Nanobody mutations against a bacterial TfoX N-terminal domain-containing protein

Target, a bacterial TfoX N-terminal domain-containing protein: MASRHDGFKDFVLDQLADLRGLTCRAMFGGYGLRHRAIFFGIIYKGRLYFKVTPETVAAYQAMGSKPFRVTSTMTLKTYYEVPADIFEDAARLTQWAETASTAQHPQPARRRAASKTRHSTPARTTRPALH

Starting nanobody binder, numbered sequentially rather than by an antibody scheme: QVQLVESGGGLVQPGGSLRLSCAASGFSIILFGMGWFRQDPGKEREFVAALNAGGNRTAYADSVKGRFTISRDNAKNTLYLQMNNPKPEDTAVYYCARNESSRGLLKPEAYGYWGQGTQVTVSS

Modelled complex:
Amino acid sequence: MASRHDGFKDFVLDQLADLRGLTCRAMFGGYGLRHRAIFFGIIYKGRLYFKVTPETVAAYQAMGSKPFRVTSTMTLKTYYEVPADIFEDAARLTQWAETASTAQHPQPARRRAASKTRHSTPARTTRPALH
Amino acid sequence: QVQLVESGGGLVQPGGSLRLSCAASGFSIILFGMGWFRQDPGKEREFVAALNAGGNRTAYADSVKGRFTISRDNAKNTLYLQMNNPKPEDTAVYYCARNESSRGLLKPEAYGYWGQGTQVTVSS
């Protein structure tokens, strides 16, 4: 399954060549993308999806992107397809990937002081919350 | 129509404080690297501070470390520069800018959109 999309996966990795610490691993039906161990992206059936937050989702919607529909009955609302104009612009794609890889979830409370993760020096794992 | 509008400049005494604001429109500030630069007449723009798109990495010119702080308010789509303990040599026009490159946060040529600038004057 994943191997039939190798050309697209390779193209995505080439576009993100400047994202230091990027890793890509096969997973069921596609590939998962991590940036310094933080899961932020999905490659599935020739499409690229990035993790979104309440703060970023509007930018995706404004460009016509939809949430990742995995099956006819299952949609991952925390992942949106990357707009084509962003995907084709490697610099912009890299900046959007940086933002996606720092997204926190699912709630850790988004006041500056109320999070269980103290954002000011997030040296270690800001735990990857995929939702 | 990307716009960046600085405000908050003015006259400040040495040792005081001043906060510059940069209101962004036409794009979401959390999806781009952003920077503050400053310029004296006849000189090239000098890097002051930058924040990456993810908001988790900052950089400062050595001359301002420990005194200036870059931050942003995502809900207001606004970038800030808090200037504590300013010195006469901090007198300049300060510019907010949007980074167009995944690299080069410290380099003015990596920025494609600039505000009009706001004057900061530090006097005794």

All structures and binding outcomes here are computational estimates, and none has been measured.

Mutant 1. Binder Glu100 to Thr and Glu109 to Ser, both in CDR3. In predicted binding, this mutant falls far short of the starting design, which remains the incumbent. Glu100 only grazes target Ala91 and Gln95, and Glu109 has no stable partner on the target, yet the mutant cannot be placed reliably. The contacts do not explain why removing these two negative charges costs so much.

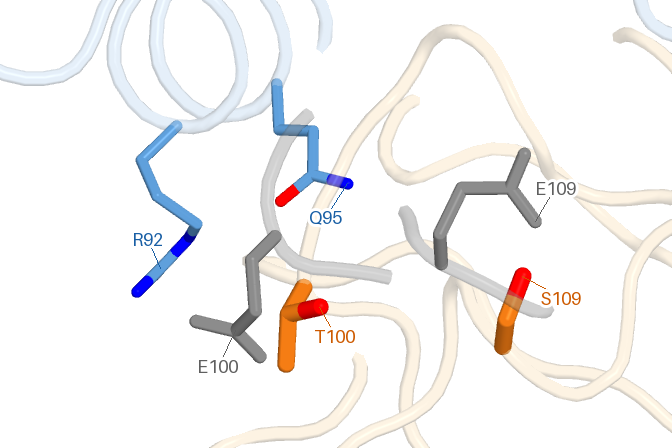
Binder Glu100 to Thr and Glu109 to Ser, with old side chains in gray, new ones in orange, and target Arg92 and Gln95 in blue. Dashes in these pictures mark polar contacts in a single prediction; a bond that most other predictions lack is treated as absent in the text.

Mutant 2. Binder Leu31 to Trp and Phe32 to Tyr, in CDR1. The computed binding call is a loss. Leu31 rests against target Trp96 and Thr99, and the larger Trp also reaches Thr56 and Ala59. Tyr32 keeps the contact with target Arg92 and adds a hydrogen bond to it. However, the binder shifts: its Ile30 leaves target Thr56, and its Gly33 loses a backbone hydrogen bond to target Gln95. New contacts from binder Arg57 and Asn99 to target Arg36 and Gln95, respectively, apparently do not compensate.

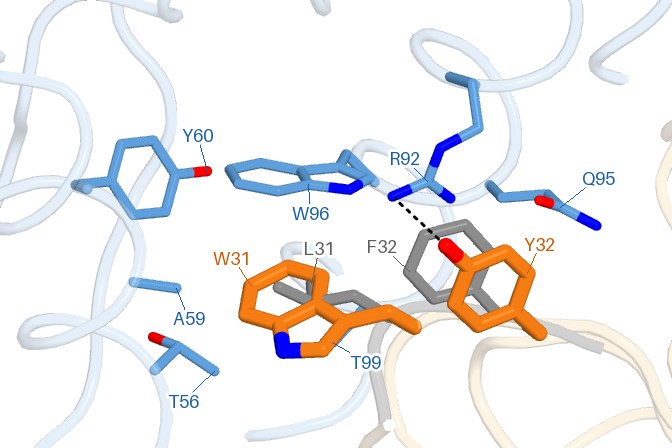
Binder Leu31 to Trp and Phe32 to Tyr, with target Thr56, Ala59, Arg92, Trp96 and Thr99.

Mutant 3. Binder Leu31 to Ile and Phe32 to Ser. Predicted recognition of the target is much poorer than in the incumbent, and no dependable binding arrangement emerges. Ser lacks the ring that lies against target Arg92, while Ile branches nearer the backbone than Leu and may fit target Trp96 and Thr99 less well.

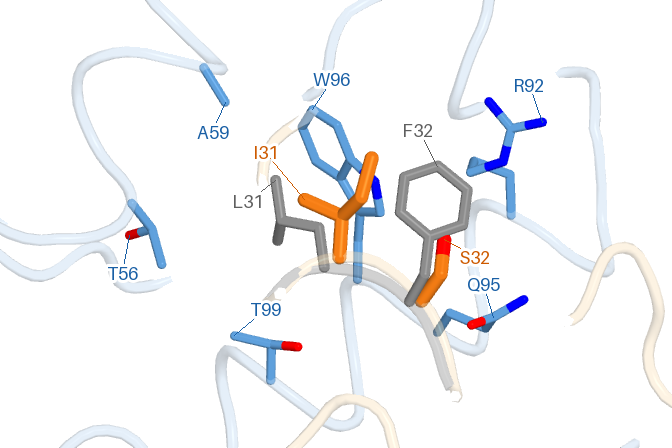
Binder Leu31 to Ile and Phe32 to Ser, overlaid on the incumbent's pose beside target Arg92, Trp96 and Thr99.

Mutant 4. Binder Leu31 to Gln in CDR1 and Asn99 to Phe in CDR3. As modeled, the pair appears to impair binding severely, leaving the binder's position uncertain. Gln brings a polar amide to a site that probably prefers a nonpolar partner for target Trp96. Phe adds a bulky ring where binder Asn99 makes a backbone hydrogen bond to target Gln95. Either could be responsible.

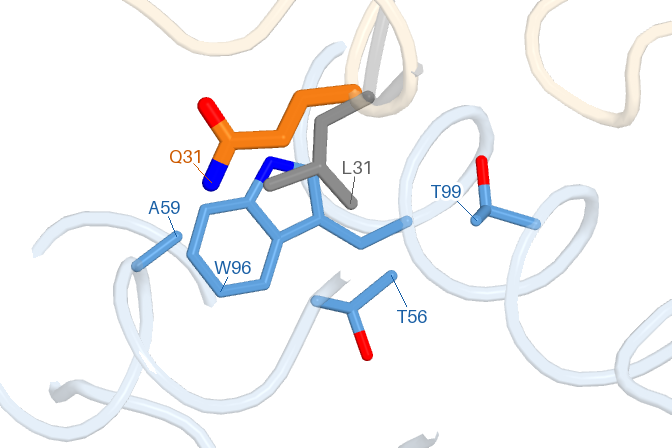
Binder Leu31 to Gln, overlaid on the incumbent's pose beside target Thr56, Ala59, Trp96 and Thr99.

Mutant 5. Binder Leu31 to Trp in CDR1 and Ala53 to Thr in CDR2. The mutant is predicted to underperform the incumbent by a wide margin, with no convincing complex. Ala53 sits against target Gln95 and makes a backbone hydrogen bond to Thr99, so a branched side chain may crowd it. Trp31 still allows a defined complex in mutant 2, which casts suspicion on Thr53 without isolating it.

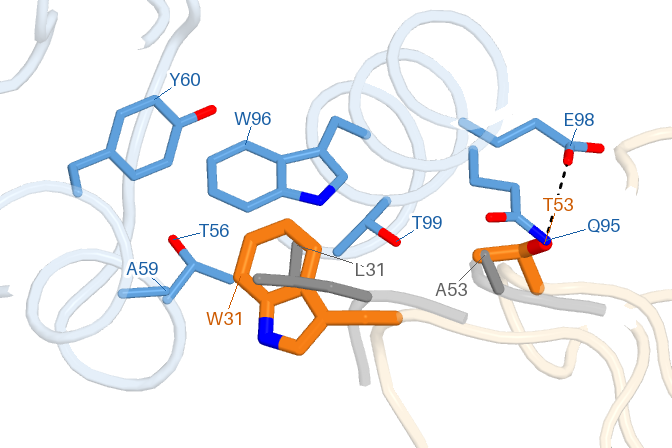
Binder Leu31 to Trp and Ala53 to Thr, with target Tyr60, Gln95, Trp96 and Thr99.

Mutant 6. Binder Ile30 to Gln and Phe32 to Leu. The predicted result for binding is a large loss. Ile30 lies against target Glu55 and Thr56 and forms a backbone hydrogen bond with Thr99. The new contacts cannot be assigned with confidence, but losing both this nonpolar side chain and the ring against target Arg92 plausibly loosens CDR1.

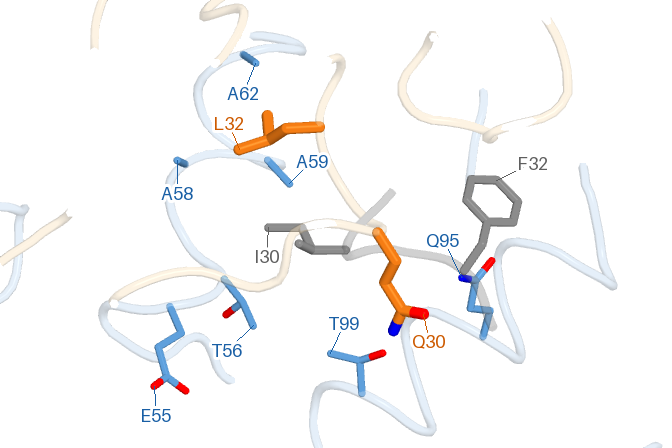
Binder Ile30 to Gln and Phe32 to Leu, with target Glu55, Thr56, Ala59 and Gln95.

Mutant 7. Binder Ala53 to Asp in CDR2 and Ser102 to Ile in CDR3. Recognition is expected to be far weaker than in the incumbent, and the mutant finds no clear placement. Asp puts a charge at the close approach to target Gln95, where it may be poorly solvated. Ile removes the hydroxyl of Ser102, a residue that hydrogen-bonds to target Asp18, and adds bulk beside target Thr94.

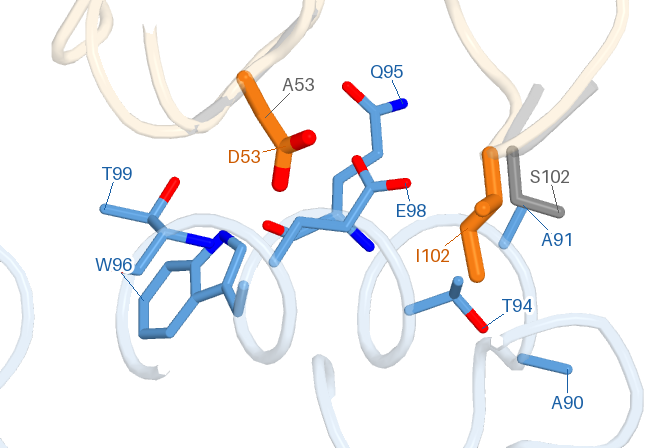
Binder Ala53 to Asp and Ser102 to Ile, overlaid on the incumbent's pose beside target Thr94, Gln95, Glu98 and Thr99.

Mutant 8. Binder Arg98 to Gln and Asn99 to Thr, at the start of CDR3. These mutations appear to damage modeled binding badly, and no trustworthy pose results. Arg98 makes no lasting target contact but may support the loop's shape. Thr, branched close to the main chain, could disturb the backbone hydrogen bond from position 99 to target Gln95.

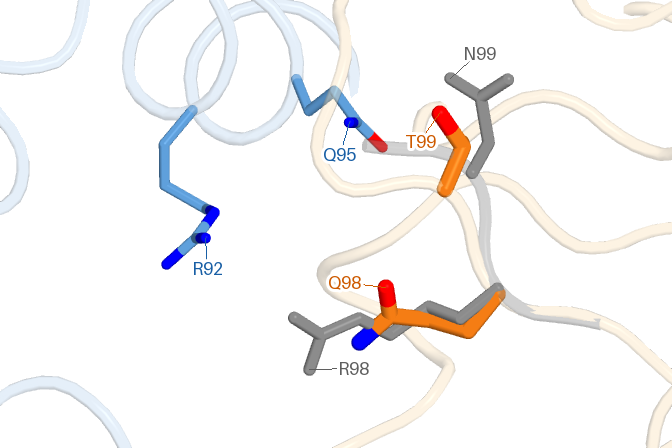
Binder Arg98 to Gln and Asn99 to Thr, overlaid on the incumbent's pose beside target Arg92 and Gln95.

Mutant 9. Binder Ile30 to Val in CDR1 and Gly54 to Arg in CDR2. Computed binding trails far behind the incumbent's, and the complex is unresolved. Val offers less surface to target Glu55 and Thr56. Gly54 makes a backbone hydrogen bond to target Thr102, an approach that may depend on glycine's small size and flexibility.

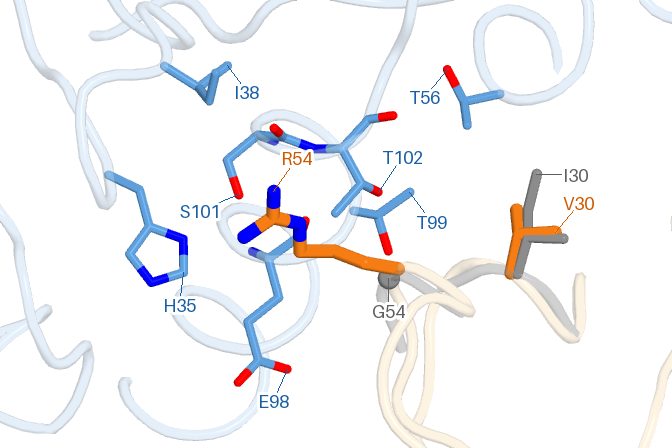
Binder Ile30 to Val and Gly54 to Arg, overlaid on the incumbent's pose beside target Thr56, Glu98, Thr99 and Thr102.

Mutant 10. Binder Leu31 to Phe and Ser102 to Ala. The computed binding call is a gain. In a shifted pose, Phe31 keeps target Trp96 and Thr99 and extends to Thr56, Ala59 and Tyr60, bridging two helices. Ala102 stays against target Thr94 but gives up the hydrogen bond to Asp18. Broader aromatic packing is a likely benefit, though the two mutations are not separated. Both carry forward in the new incumbent.

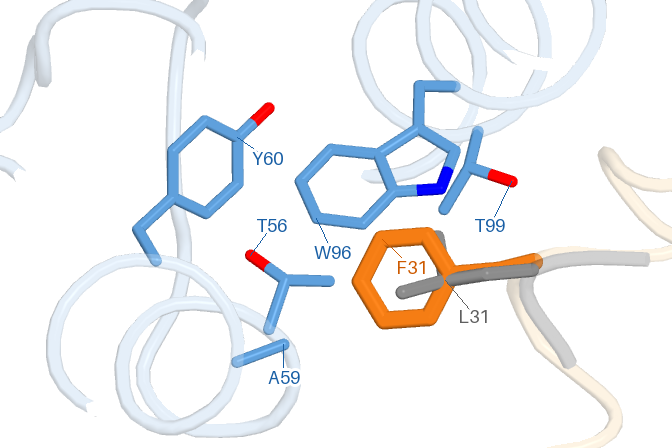
Binder Leu31 to Phe, with target Thr56, Ala59, Tyr60, Trp96 and Thr99.

Mutant 11. Binder Arg57 to Gln in CDR2 and Ala102 to Leu in CDR3. Predicted recognition is poorer than in the incumbent. Gln57 removes a like-charge pairing with target Arg36 but also most of the contact with it. Leu102 reaches target Asp18 as well as Thr94. The binder moves, and its Asn99 gains a hydrogen bond to target Gln95. As in mutant 2, though, binder Ile30 leaves target Thr56 and binder Gly33 loses its bond to target Gln95, which may outweigh the additions.

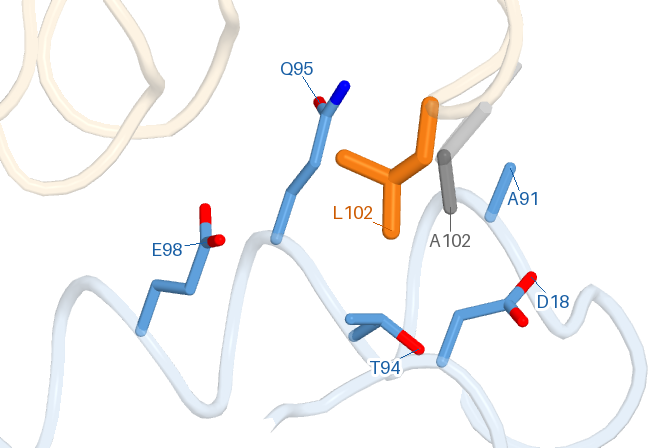
Binder Ala102 to Leu, with target Asp18, Thr94, Gln95 and Glu98.

Mutant 12. Binder Phe31 to Ile in CDR1 and Arg103 to Gly in CDR3. The modeled pair appears to weaken binding sharply, with no reliable docking arrangement. Ile removes the ring spanning the two target helices, and Gly removes the side chain that lies against target Asp18 and forms a salt bridge with it. Two anchors are probably lost at once.

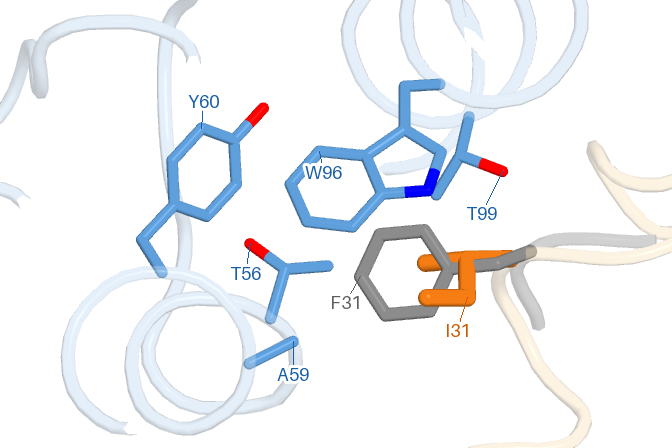
Binder Phe31 to Ile, with target Thr56, Ala59, Tyr60, Trp96 and Thr99.

Mutant 13. Binder Ala53 to His and Arg103 to Leu. This mutant is predicted to bind far less well than the incumbent, and its placement is unclear. His may be too large beside target Gln95, consistent with the Thr and Asp mutants at position 53. Leu can offer nonpolar contact but cannot replace the salt bridge to target Asp18.

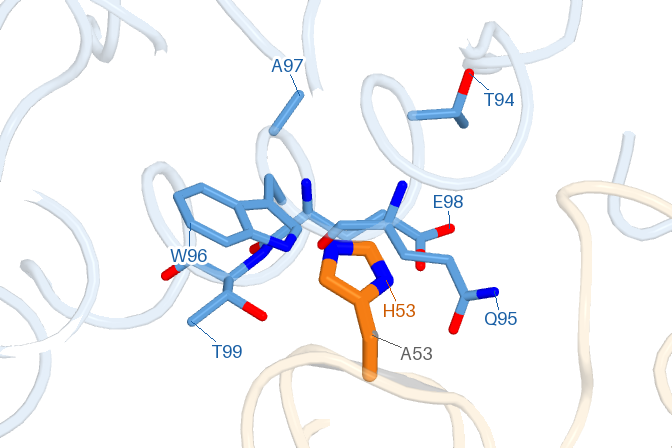
Binder Ala53 to His, overlaid on the incumbent's pose beside target Gln95, Trp96, Glu98 and Thr99.

Mutant 14. Binder Asn99 to Leu and Leu106 to Phe, both in CDR3. The prediction for binding is essentially no change, so the incumbent stays. Leu99 preserves the backbone hydrogen bond to target Gln95, suggesting that the Asn amide is dispensable. Leu106 has no persistent target contact, and Phe only brushes target Arg124. The pose shifts and binder Ala102 leaves target Thr94, with no evident net cost.

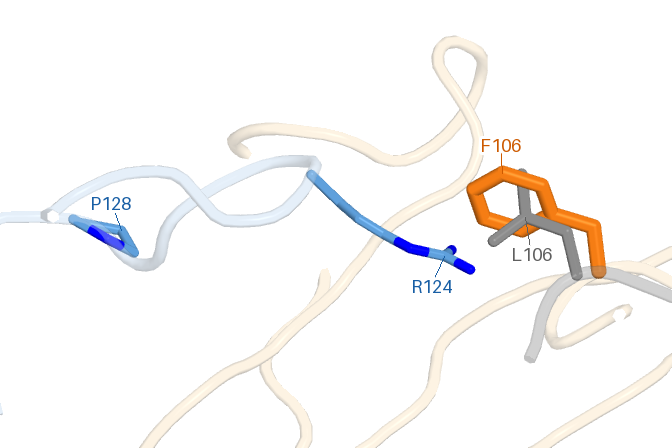
Binder Leu106 to Phe, with target Arg124 and Pro128.

Mutant 15. Binder Gly54 to Ser and Arg57 to Tyr, both in CDR2. Computed recognition is much worse than in the incumbent, and no well-defined complex emerges. Tyr removes the positive charge near target Arg36, but any relief is insufficient. As with Arg in mutant 9, a side chain at position 54 may disrupt the backbone approach to target Thr102.

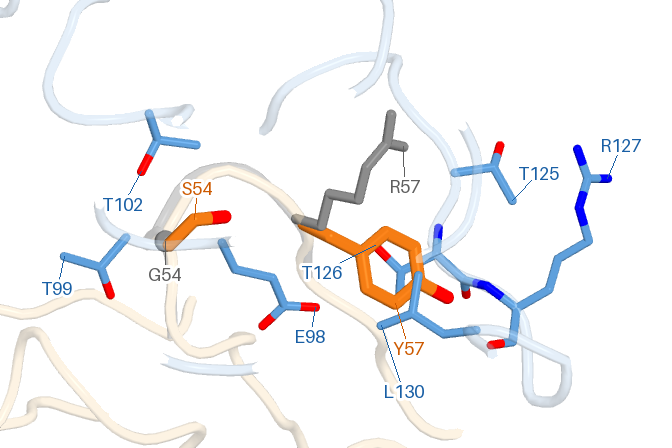
Binder Gly54 to Ser and Arg57 to Tyr, overlaid on the incumbent's pose beside target Glu98, Thr99, Thr102 and Arg127.

Mutant 16. Binder Phe32 to Tyr in CDR1 and Leu106 to Arg in CDR3. As modeled, the pair appears to enhance binding. The incumbent's Phe32 only skims target Arg92 and Gln95, whereas Tyr, with its added hydroxyl, hydrogen-bonds to Arg92 in a shifted pose. Neither Leu nor Arg at 106 holds a target contact, so Tyr32 is the likelier contributor, although an indirect effect of Arg106 is possible. This also suggests that Trp31 is the burden in mutant 2. Tyr32 and Arg106 both join the incumbent.

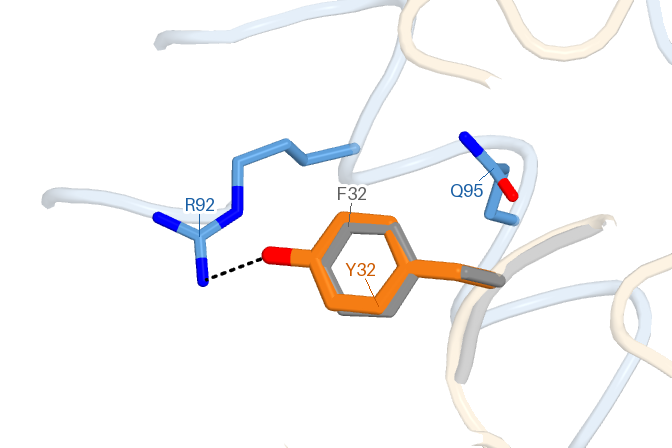
Binder Phe32 to Tyr, with target Arg92 and Gln95.

Mutant 17. Binder Ile30 to Leu and Ala102 to Ile. In predicted binding, the mutant greatly underperforms the incumbent. Leu30 keeps target Glu55 and the backbone bond to Thr99 but loses Thr56. Ile102 spreads from target Thr94 to Asp18 and Glu98. Binder Asn52 gains packing and a hydrogen bond with target Glu98, and binder Phe31 regains target Tyr60, a contact the incumbent has lost. Separation from target Thr56 again accompanies a loss, but the contacts do not explain its size.

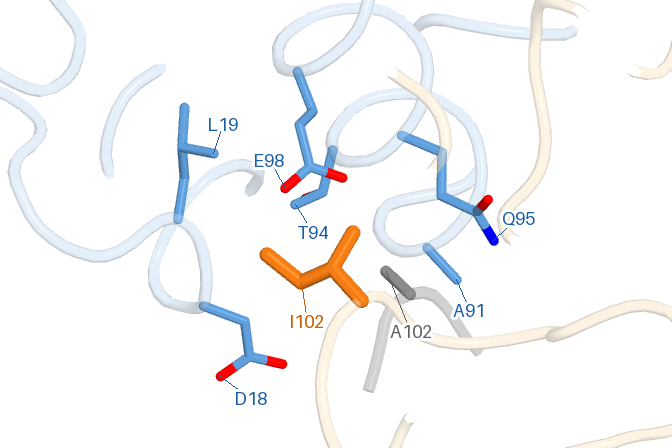
Binder Ala102 to Ile, with target Asp18, Thr94, Gln95 and Glu98.

Mutant 18. Binder Phe31 to Leu and Gly33 to Asn, both in CDR1. The computed binding call is a heavy loss. Leu31 retains target Trp96 and Thr99 but no longer reaches Thr56 and Ala59. Asn33 keeps the backbone hydrogen bond to target Gln95 and adds packing against it. The smaller footprint at 31 probably matters, and replacing glycine may also strain the loop.

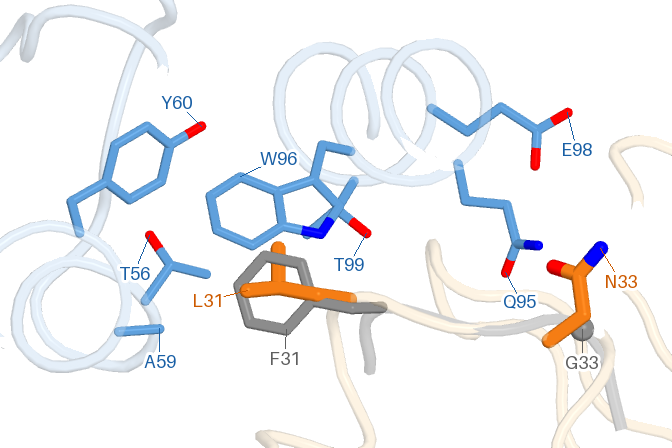
Binder Phe31 to Leu and Gly33 to Asn, with target Thr56, Ala59, Gln95, Trp96 and Thr99.

The best design overall is mutant 16, carrying Leu31 to Phe, Phe32 to Tyr, Ser102 to Ala and Leu106 to Arg. Its predicted binding is far better than the starting design's, and its interface is modeled with moderate confidence.

Final binder: QVQLVESGGGLVQPGGSLRLSCAASGFSIIFYGMGWFRQDPGKEREFVAALNAGGNRTAYADSVKGRFTISRDNAKNTLYLQMNNPKPEDTAVYYCARNESARGLRKPEAYGYWGQGTQVTVSS

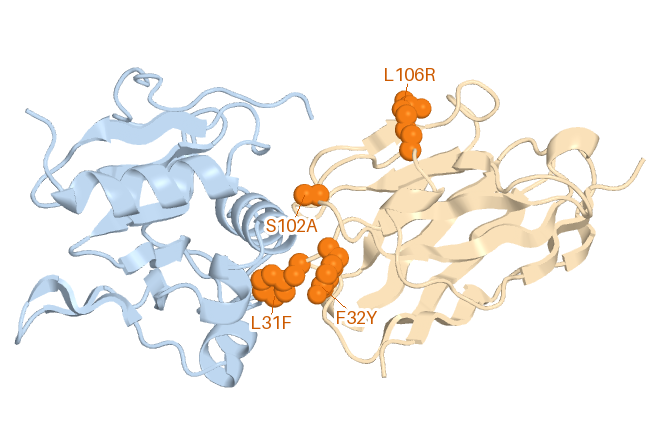
The whole final complex, with the target in pale blue, the binder in pale orange, and side chains that differ from the start as orange spheres.

For this target, the predictions favor a binder whose CDR1 spans the helices bearing target Thr56 and Trp96. That means Ile30 against target Glu55 and Thr56, Phe31 across both helices, and Tyr32 hydrogen-bonded to target Arg92. A single aromatic ring seems to suit position 31, since mutants with smaller, polar or larger side chains all fare worse. Small binder residues are favored at the close approaches: Gly33, Ala53 and Gly54 make backbone hydrogen bonds to target Gln95, Thr99 and Thr102, respectively, and binder Ala102 rests on target Thr94. Binder Arg103 supplies a positive charge for target Asp18, while binder position 99 keeps its backbone bond to target Gln95 as either Asn or Leu.

Because every mutant pairs two mutations, these preferences are inferences. With that limit, the predictions argue against enlarging binder positions 33, 53, 54 or 102, removing the charge at 103, or assuming that CDR3 residues with little target contact are free to change. They also disfavor new contacts that come at the expense of binder Ile30's hold on target Thr56.